Researcher: The target is a FlgN family protein from Thermodesulfobium: MKLLDDAVDILEQEKDILIADDVKGLVEITQKKEKVFKLLENALKNRRFLPSEKKEVLSRLEEIKKLNERNMHLLSVAKALNEYTLKICGIPMLEGKPIQNFSFEAKI

The starting nanobody, numbered sequentially along its chain, is: DVQLQASGGGSVQAGGSLRLSCVASQNIRSFITLGWYRQVPGSQRERVALILSTGILYAGSVEGRFTISRDNAKNSIYLQMNNLKPEDSAVYYCRAGDITSYWGQGTQVTVSS

Folding the sequences together gives this model.
Amino acid sequence: MKLLDDAVDILEQEKDILIADDVKGLVEITQKKEKVFKLLENALKNRRFLPSEKKEVLSRLEEIKKLNERNMHLLSVAKALNEYTLKICGIPMLEGKPIQNFSFEAKI
Amino acid sequence: DVQLQASGGGSVQAGGSLRLSCVASQNIRSFITLGWYRQVPGSQRERVALILSTGILYAGSVEGRFTISRDNAKNSIYLQMNNLKPEDSAVYYCRAGDITSYWGQGTQVTVSS
């Protein structure tokens, strides 16, 4: 299923963006990630799977869940470091929150 | 559909240089990530160098020796590899990423001692 591959790939790109502290890239990829996850959620709701397909899909969704959790952790570390840096330099903190509250895993 | 054509690999002695090229069939400005990966048989592909929206990311093992660049007019990305070491021997793949990633077919780099 191509959407599962796209979800893994976009999460790996997000990891690289977070490691590089690429704020502009993070804004861009967050919007695309949200789109991919919504498309994936809709595809999973509307498609029937053979038993063998279902097992593979659930395994791929567990992989995606773990990758997303890794990236959420990387984001929390980056936010903490950024807030600390702004505080030390005396710059007012301005917080943007990416949209990362997908819970489609609960519905499979 | 996007096609990537990688070239510039070859054999070189340790300490030598190579320049890899990758030509895209579409405008590379539309991609979030552009870069080079490498793979040794029996291992997973590893990131070598990426161009991101506001920066460049290198693997620690190549920083200072490799330089990634782009030419938007030619829809191309490049990897200048200097001071090559035998451990740099691998198949090098270019990648252009957006919602979907597209991969080149790879170009072999062989560095002999």

Modeller: None of these binders has been made or tested, so every structure and outcome is a prediction.

Researcher: What does I32W+R95K+G97A do to the nanobody?

Modeller: The modelled interaction gets much weaker, with no reliable pose. In CDR1, I32 rests against target I29 and K32, where tryptophan may be too large. In CDR3, R95 forms a salt bridge with target D9, and G97 grazes target Q13. Any of the three edits could be responsible.

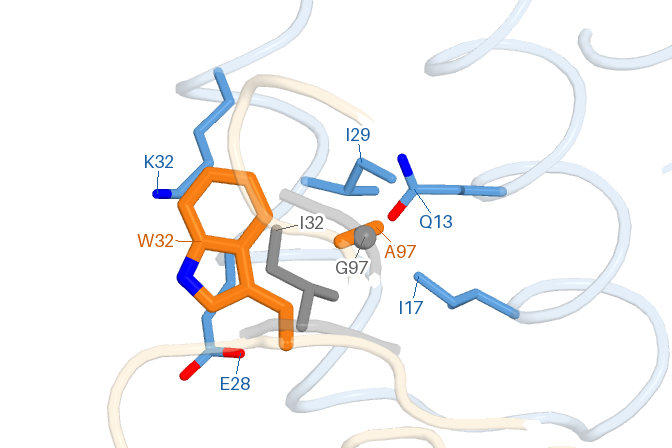
I32W and G97A overlaid on the earlier pose near target Q13, I29 and K32, with old side chains gray, new ones orange and target residues blue. Only one of the repeated predictions is pictured each time, with dashes for its possible hydrogen bonds; a bond that most other predictions lack is treated as absent in the text.

Researcher: And S53H+I99R+S101H?

Modeller: It scores far below the start and finds no dependable placement. The serines, in CDR2 and CDR3, hydrogen-bond to target E28 and D9 respectively, while I99 in CDR3 packs against target D6, K32 and V36. Bulkier histidines might disrupt those bonds, or arginine might repel target K32.

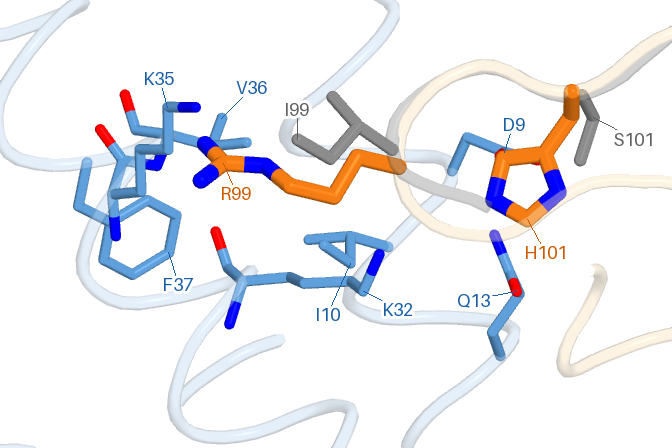
I99R and S101H overlaid on the earlier pose near target D9, K32 and V36.

Researcher: What about G97D alone?

Modeller: The modelled interaction weakens sharply, and the pose becomes uncertain. Glycine's faint contact with target Q13 is little to lose, so I suspect a lack of room, or repulsion from target D9.

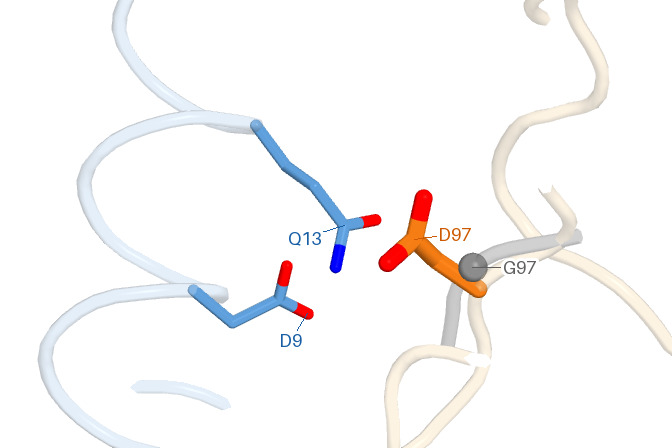
G97D overlaid on the earlier pose near target D9 and Q13.

Researcher: How does I99L fare?

Modeller: It scores below the start, without a trustworthy pose. Leucine is similarly hydrophobic but branches farther from the backbone, so the fit against target K32 and V36 may depend on shape.

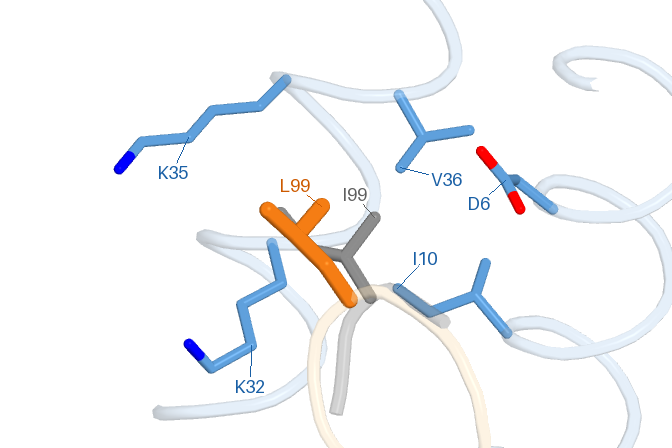
I99L beside target D6, K32 and V36.

Researcher: What happens with L52E in CDR2?

Modeller: The modelled interaction is much weaker, and no clear pose emerges. L52 lies against target I17 and D22. Glutamate would bring a negative charge to a hydrophobic side chain and an acid, probably suiting neither.

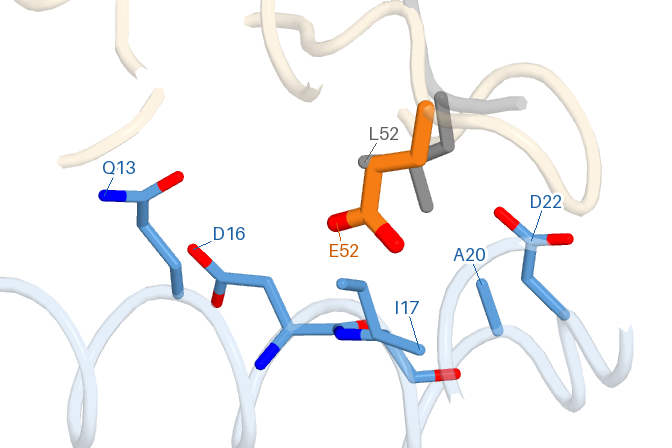
L52E overlaid on the earlier pose near target D16, I17 and D22.

Researcher: And T33G+L52Y+T54I?

Modeller: This variant falls far below the start and cannot be placed reliably. It removes the hydroxyls of T33 in CDR1 and T54 in CDR2, which hydrogen-bond to target Q13 and D22 respectively. It also puts a large ring by target I17. The effects cannot be separated.

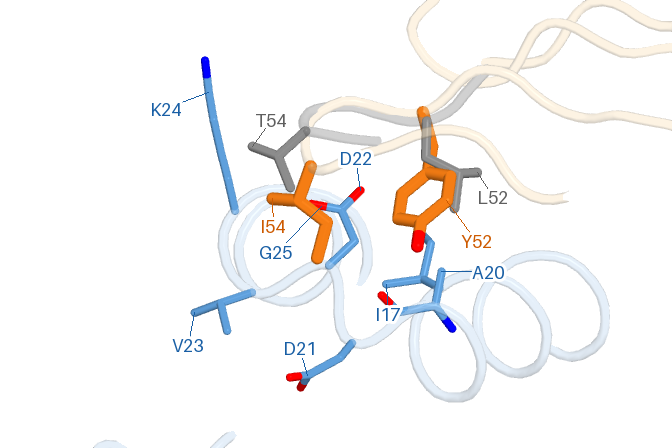
L52Y and T54I overlaid on the earlier pose near target I17, D22 and K24.

Researcher: What does G97K give?

Modeller: A much weaker modelled interaction, with no settled pose. Both charges now fare badly beside target Q13, which suggests that limited space, or a need for glycine's flexible backbone, matters more than charge.

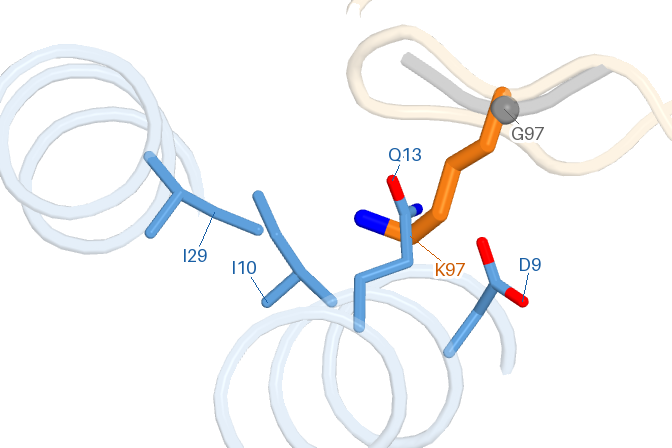
G97K overlaid on the earlier pose near target D9, Q13 and I29.

Researcher: What about T33R+R95F+G97S?

Modeller: It scores far below the start, and its placement is unreliable. Phenylalanine cannot keep R95's salt bridge to target D9, arginine may crowd target Q13, and binder position 97 again gains a side chain. Each is a plausible cost.

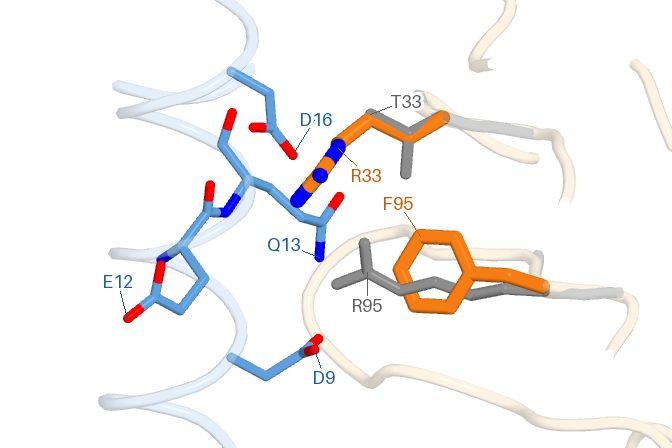
T33R and R95F overlaid on the earlier pose near target D9, Q13 and D16.

Researcher: And T100G in CDR3?

Modeller: The modelled interaction gets stronger, making this the best design so far. Threonine's hydrogen bonds to target K2 and D6 disappear, as does binder S101's backbone bond to target D9. Glycine merely brushes target D6, D9 and Q13. These contacts don't explain the gain, though glycine may let the loop relax.

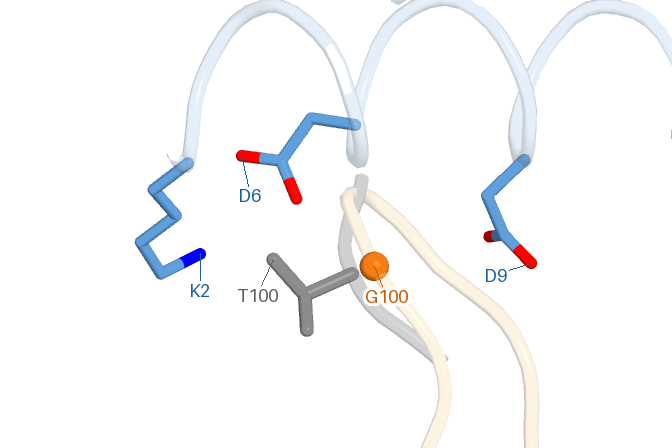
T100G beside target K2, D6 and D9.

Researcher: With G100 in place, what does S53R do?

Modeller: It scores above the best design so far and is carried forward. Serine's hydrogen bond to target E28 becomes a salt bridge, a likely source of the gain. Arginine keeps the backbone bond to target D22 and extends the packing from target K24 to G25. Binder I32 also gains contact with target E28, while binder T54 loses its contact with target K24.

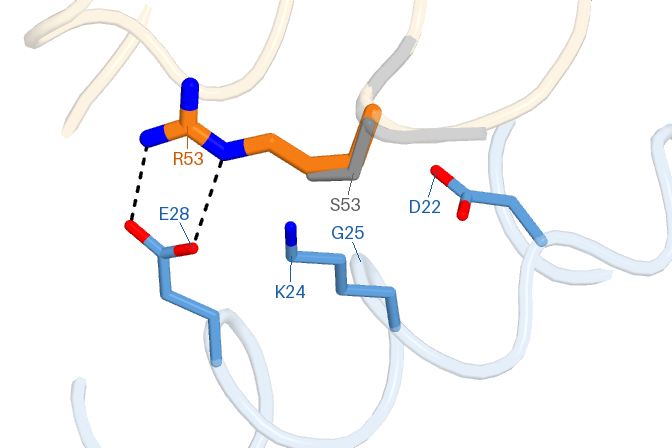
S53R beside target D22, K24, G25 and E28.

Researcher: How does I99Q compare?

Modeller: The modelled interaction gets much weaker. Glutamine still touches target V36 but loses target K32, although binder S101 regains its backbone bond to target D9. A polar amide probably suits the valine and the lysine's hydrocarbon stem less well than isoleucine does.

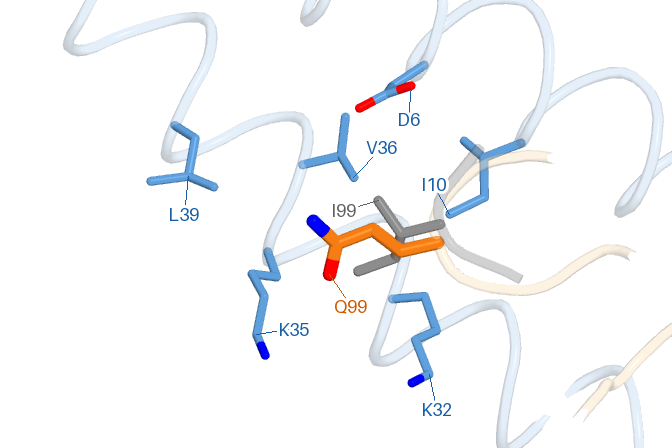
I99Q beside target K32, K35 and V36.

Researcher: And T54S?

Modeller: It scores about level with the best design so far and is not kept. Serine preserves both the backbone and side-chain hydrogen bonds to target D22, so threonine's methyl group seems dispensable.

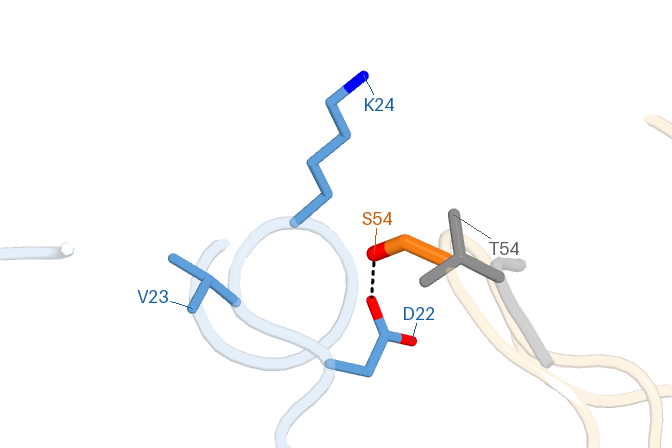
T54S beside target D22, V23 and K24.

Researcher: What about I56T in CDR2?

Modeller: The modelled interaction is essentially unchanged, and I56 stays. Neither side chain makes a lasting contact with the target. Neighbouring binder L57 loses contact with target A20 at no evident cost.

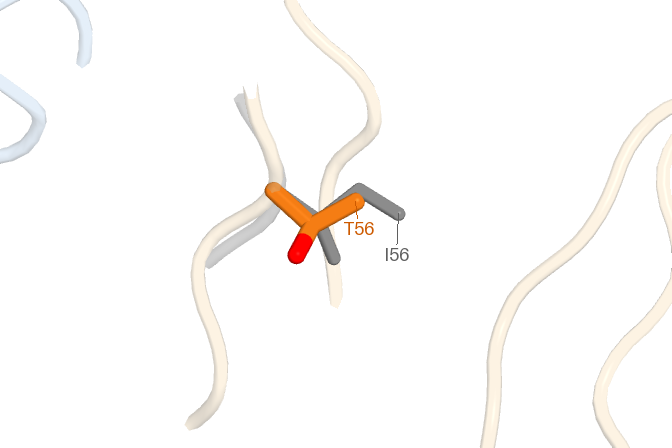
I56T, with no target residue close enough to be drawn.

Researcher: What comes of L52I+R53Y+G100F?

Modeller: It scores far below the best design so far, with no credible pose. Tyrosine cannot form the salt bridge to target E28, phenylalanine adds bulk where glycine helped, and isoleucine changes the shape facing target I17. No single edit can be blamed.

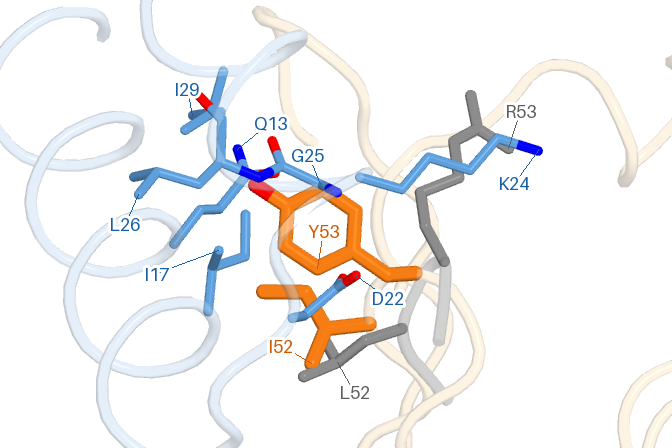
R53Y and L52I overlaid on the earlier pose near target I17, D22 and K24.

Researcher: And L52G+T54S+L57V, all in CDR2?

Modeller: The modelled interaction holds roughly steady, and the edits are not kept. Glycine loses target I17 and only grazes target D22, but binder T33 shifts its packing from target Q13 to I17, perhaps compensating. S54 keeps its bonds and touches target K24, while V57 retains target I19 and A20 but loses D16. In this combination, L52 is dispensable, so the earlier glutamate probably hurt through its charge more than through lost packing.

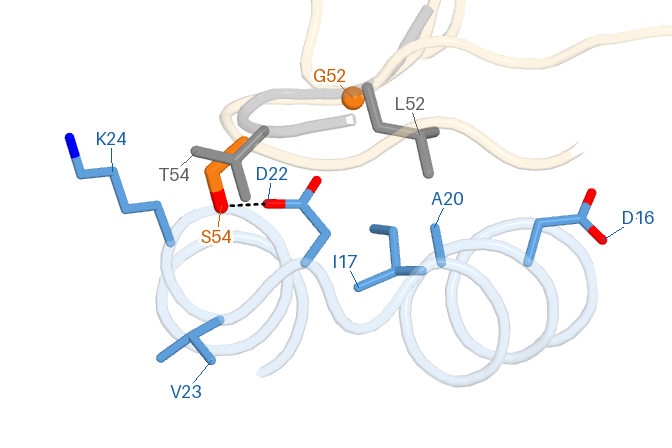
T54S and L52G beside target I17, D22 and K24.

Researcher: What does R53D do?

Modeller: The modelled interaction weakens greatly, leaving no reliable pose. An acid replaces the partner of target E28, close to target D22 as well. Repulsion would fit the order seen here, with arginine above serine and aspartate far below arginine.

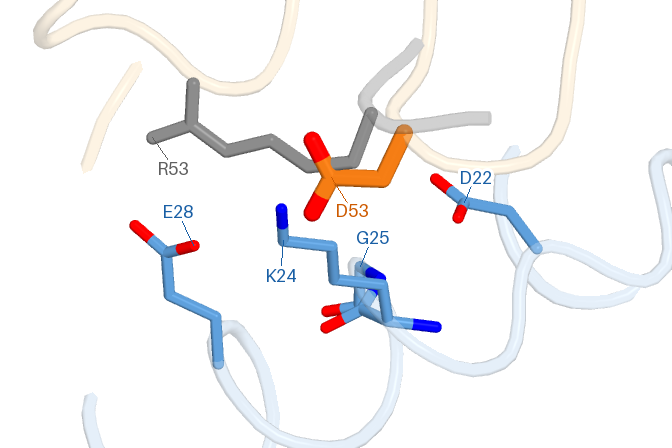
R53D overlaid on the earlier pose near target D22, K24 and E28.

Researcher: And G100D?

Modeller: It scores far below the best design so far. Aspartate gains a salt bridge to target K2 but also sits close to the like-charged target D6. That repulsion, or the loss of glycine's flexibility, may outweigh the new bridge.

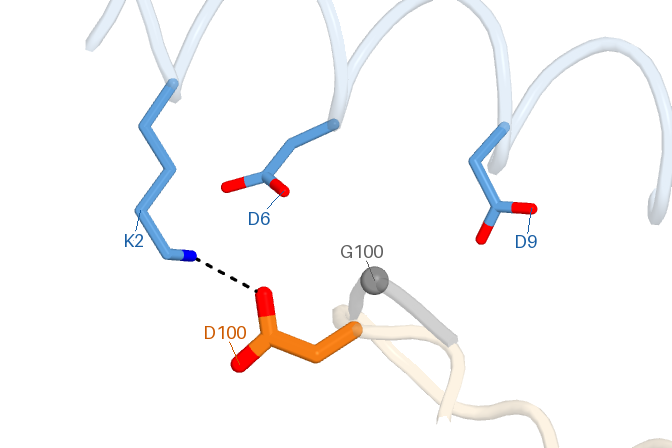
G100D beside target K2, D6 and D9.

Researcher: How does I99W fare?

Modeller: The modelled interaction gets weaker. Tryptophan keeps target K32 and V36, spreads onto D6, I10, K35 and L39, and hydrogen-bonds to D6. The wider contact doesn't explain the decline, but with leucine and glutamine also worse, isoleucine's compact, branched shape appears to matter.

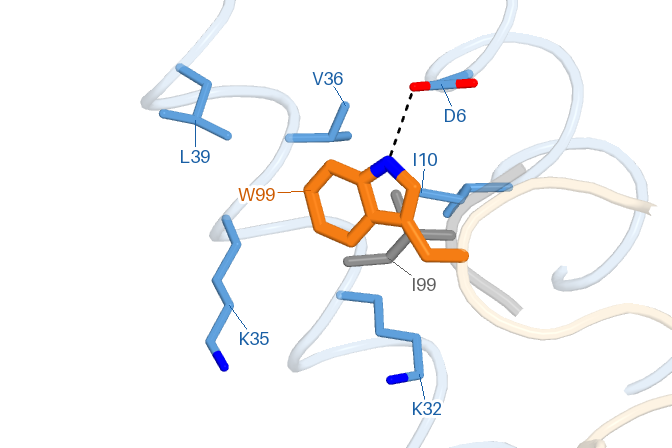
I99W beside target D6, I10, K32, K35, V36 and L39.

Researcher: What about R29F+T54S+G55K?

Modeller: It scores above the best design so far and is kept. In CDR2, G55 has no stable contact, whereas K55 lies against target A20, D21 and D22, bringing positive charge to an acidic loop without a salt bridge. S54 keeps its bonds to target D22 and touches target K24. Binder position 29, in CDR1, makes no persistent contact with either side chain. T54S was neutral alone, and G55K is the likeliest contributor, but its effect is not separated from that of R29F.

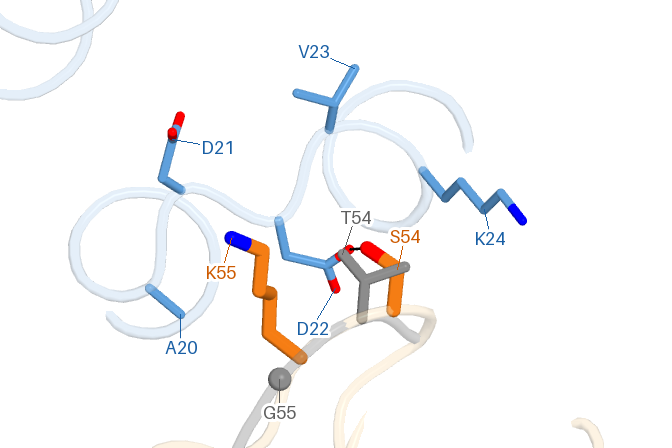
T54S and G55K beside target A20, D21, D22 and K24.

Researcher: Which design is best overall?

Modeller: The one carrying R29F+S53R+T54S+G55K+T100G. It scores far above the start, and its interface is predicted with confidence: DVQLQASGGGSVQAGGSLRLSCVASQNIFSFITLGWYRQVPGSQRERVALILRSKILYAGSVEGRFTISRDNAKNSIYLQMNNLKPEDSAVYYCRAGDIGSYWGQGTQVTVSS

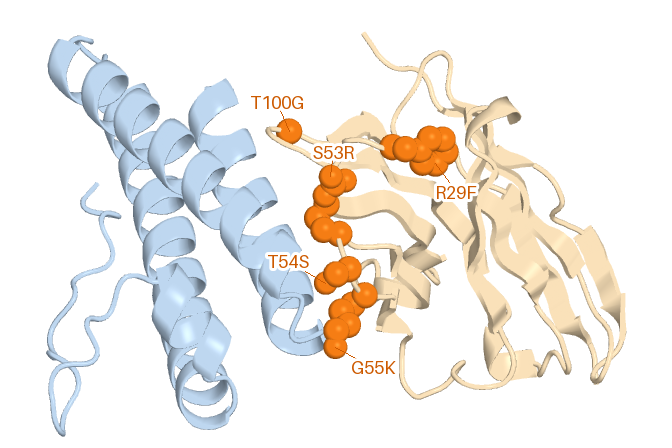
The final complex, with the target pale blue, the binder pale orange and side chains that differ from the start as orange spheres.

Researcher: What does this target want from a binder?

Modeller: The predictions favor positive and hydrogen-bonding partners for its acids. Binder R53 pairs with target E28, R95 and S101 with target D9, and framework R47 with target D16. Serine or threonine at binder position 54 bonds to target D22, and lysine at 55 may help beside that loop. Binder T33 and the backbone of D98 hold target Q13, while the D98 side chain pairs with target K32.

For packing, they favor isoleucine at binder position 99, against target K32 and V36. Binder I32 covers target I29, and L50, L52 and L57 line the stretch from target D16 to D22, with some apparent tolerance at 52 and 57. Glycine is favored at binder positions 97 and 100.

The predictions argue against acids at binder positions 52, 53 and 100, either charge at 97, and leucine, glutamine or tryptophan at 99, even when the replacement touches more of the target.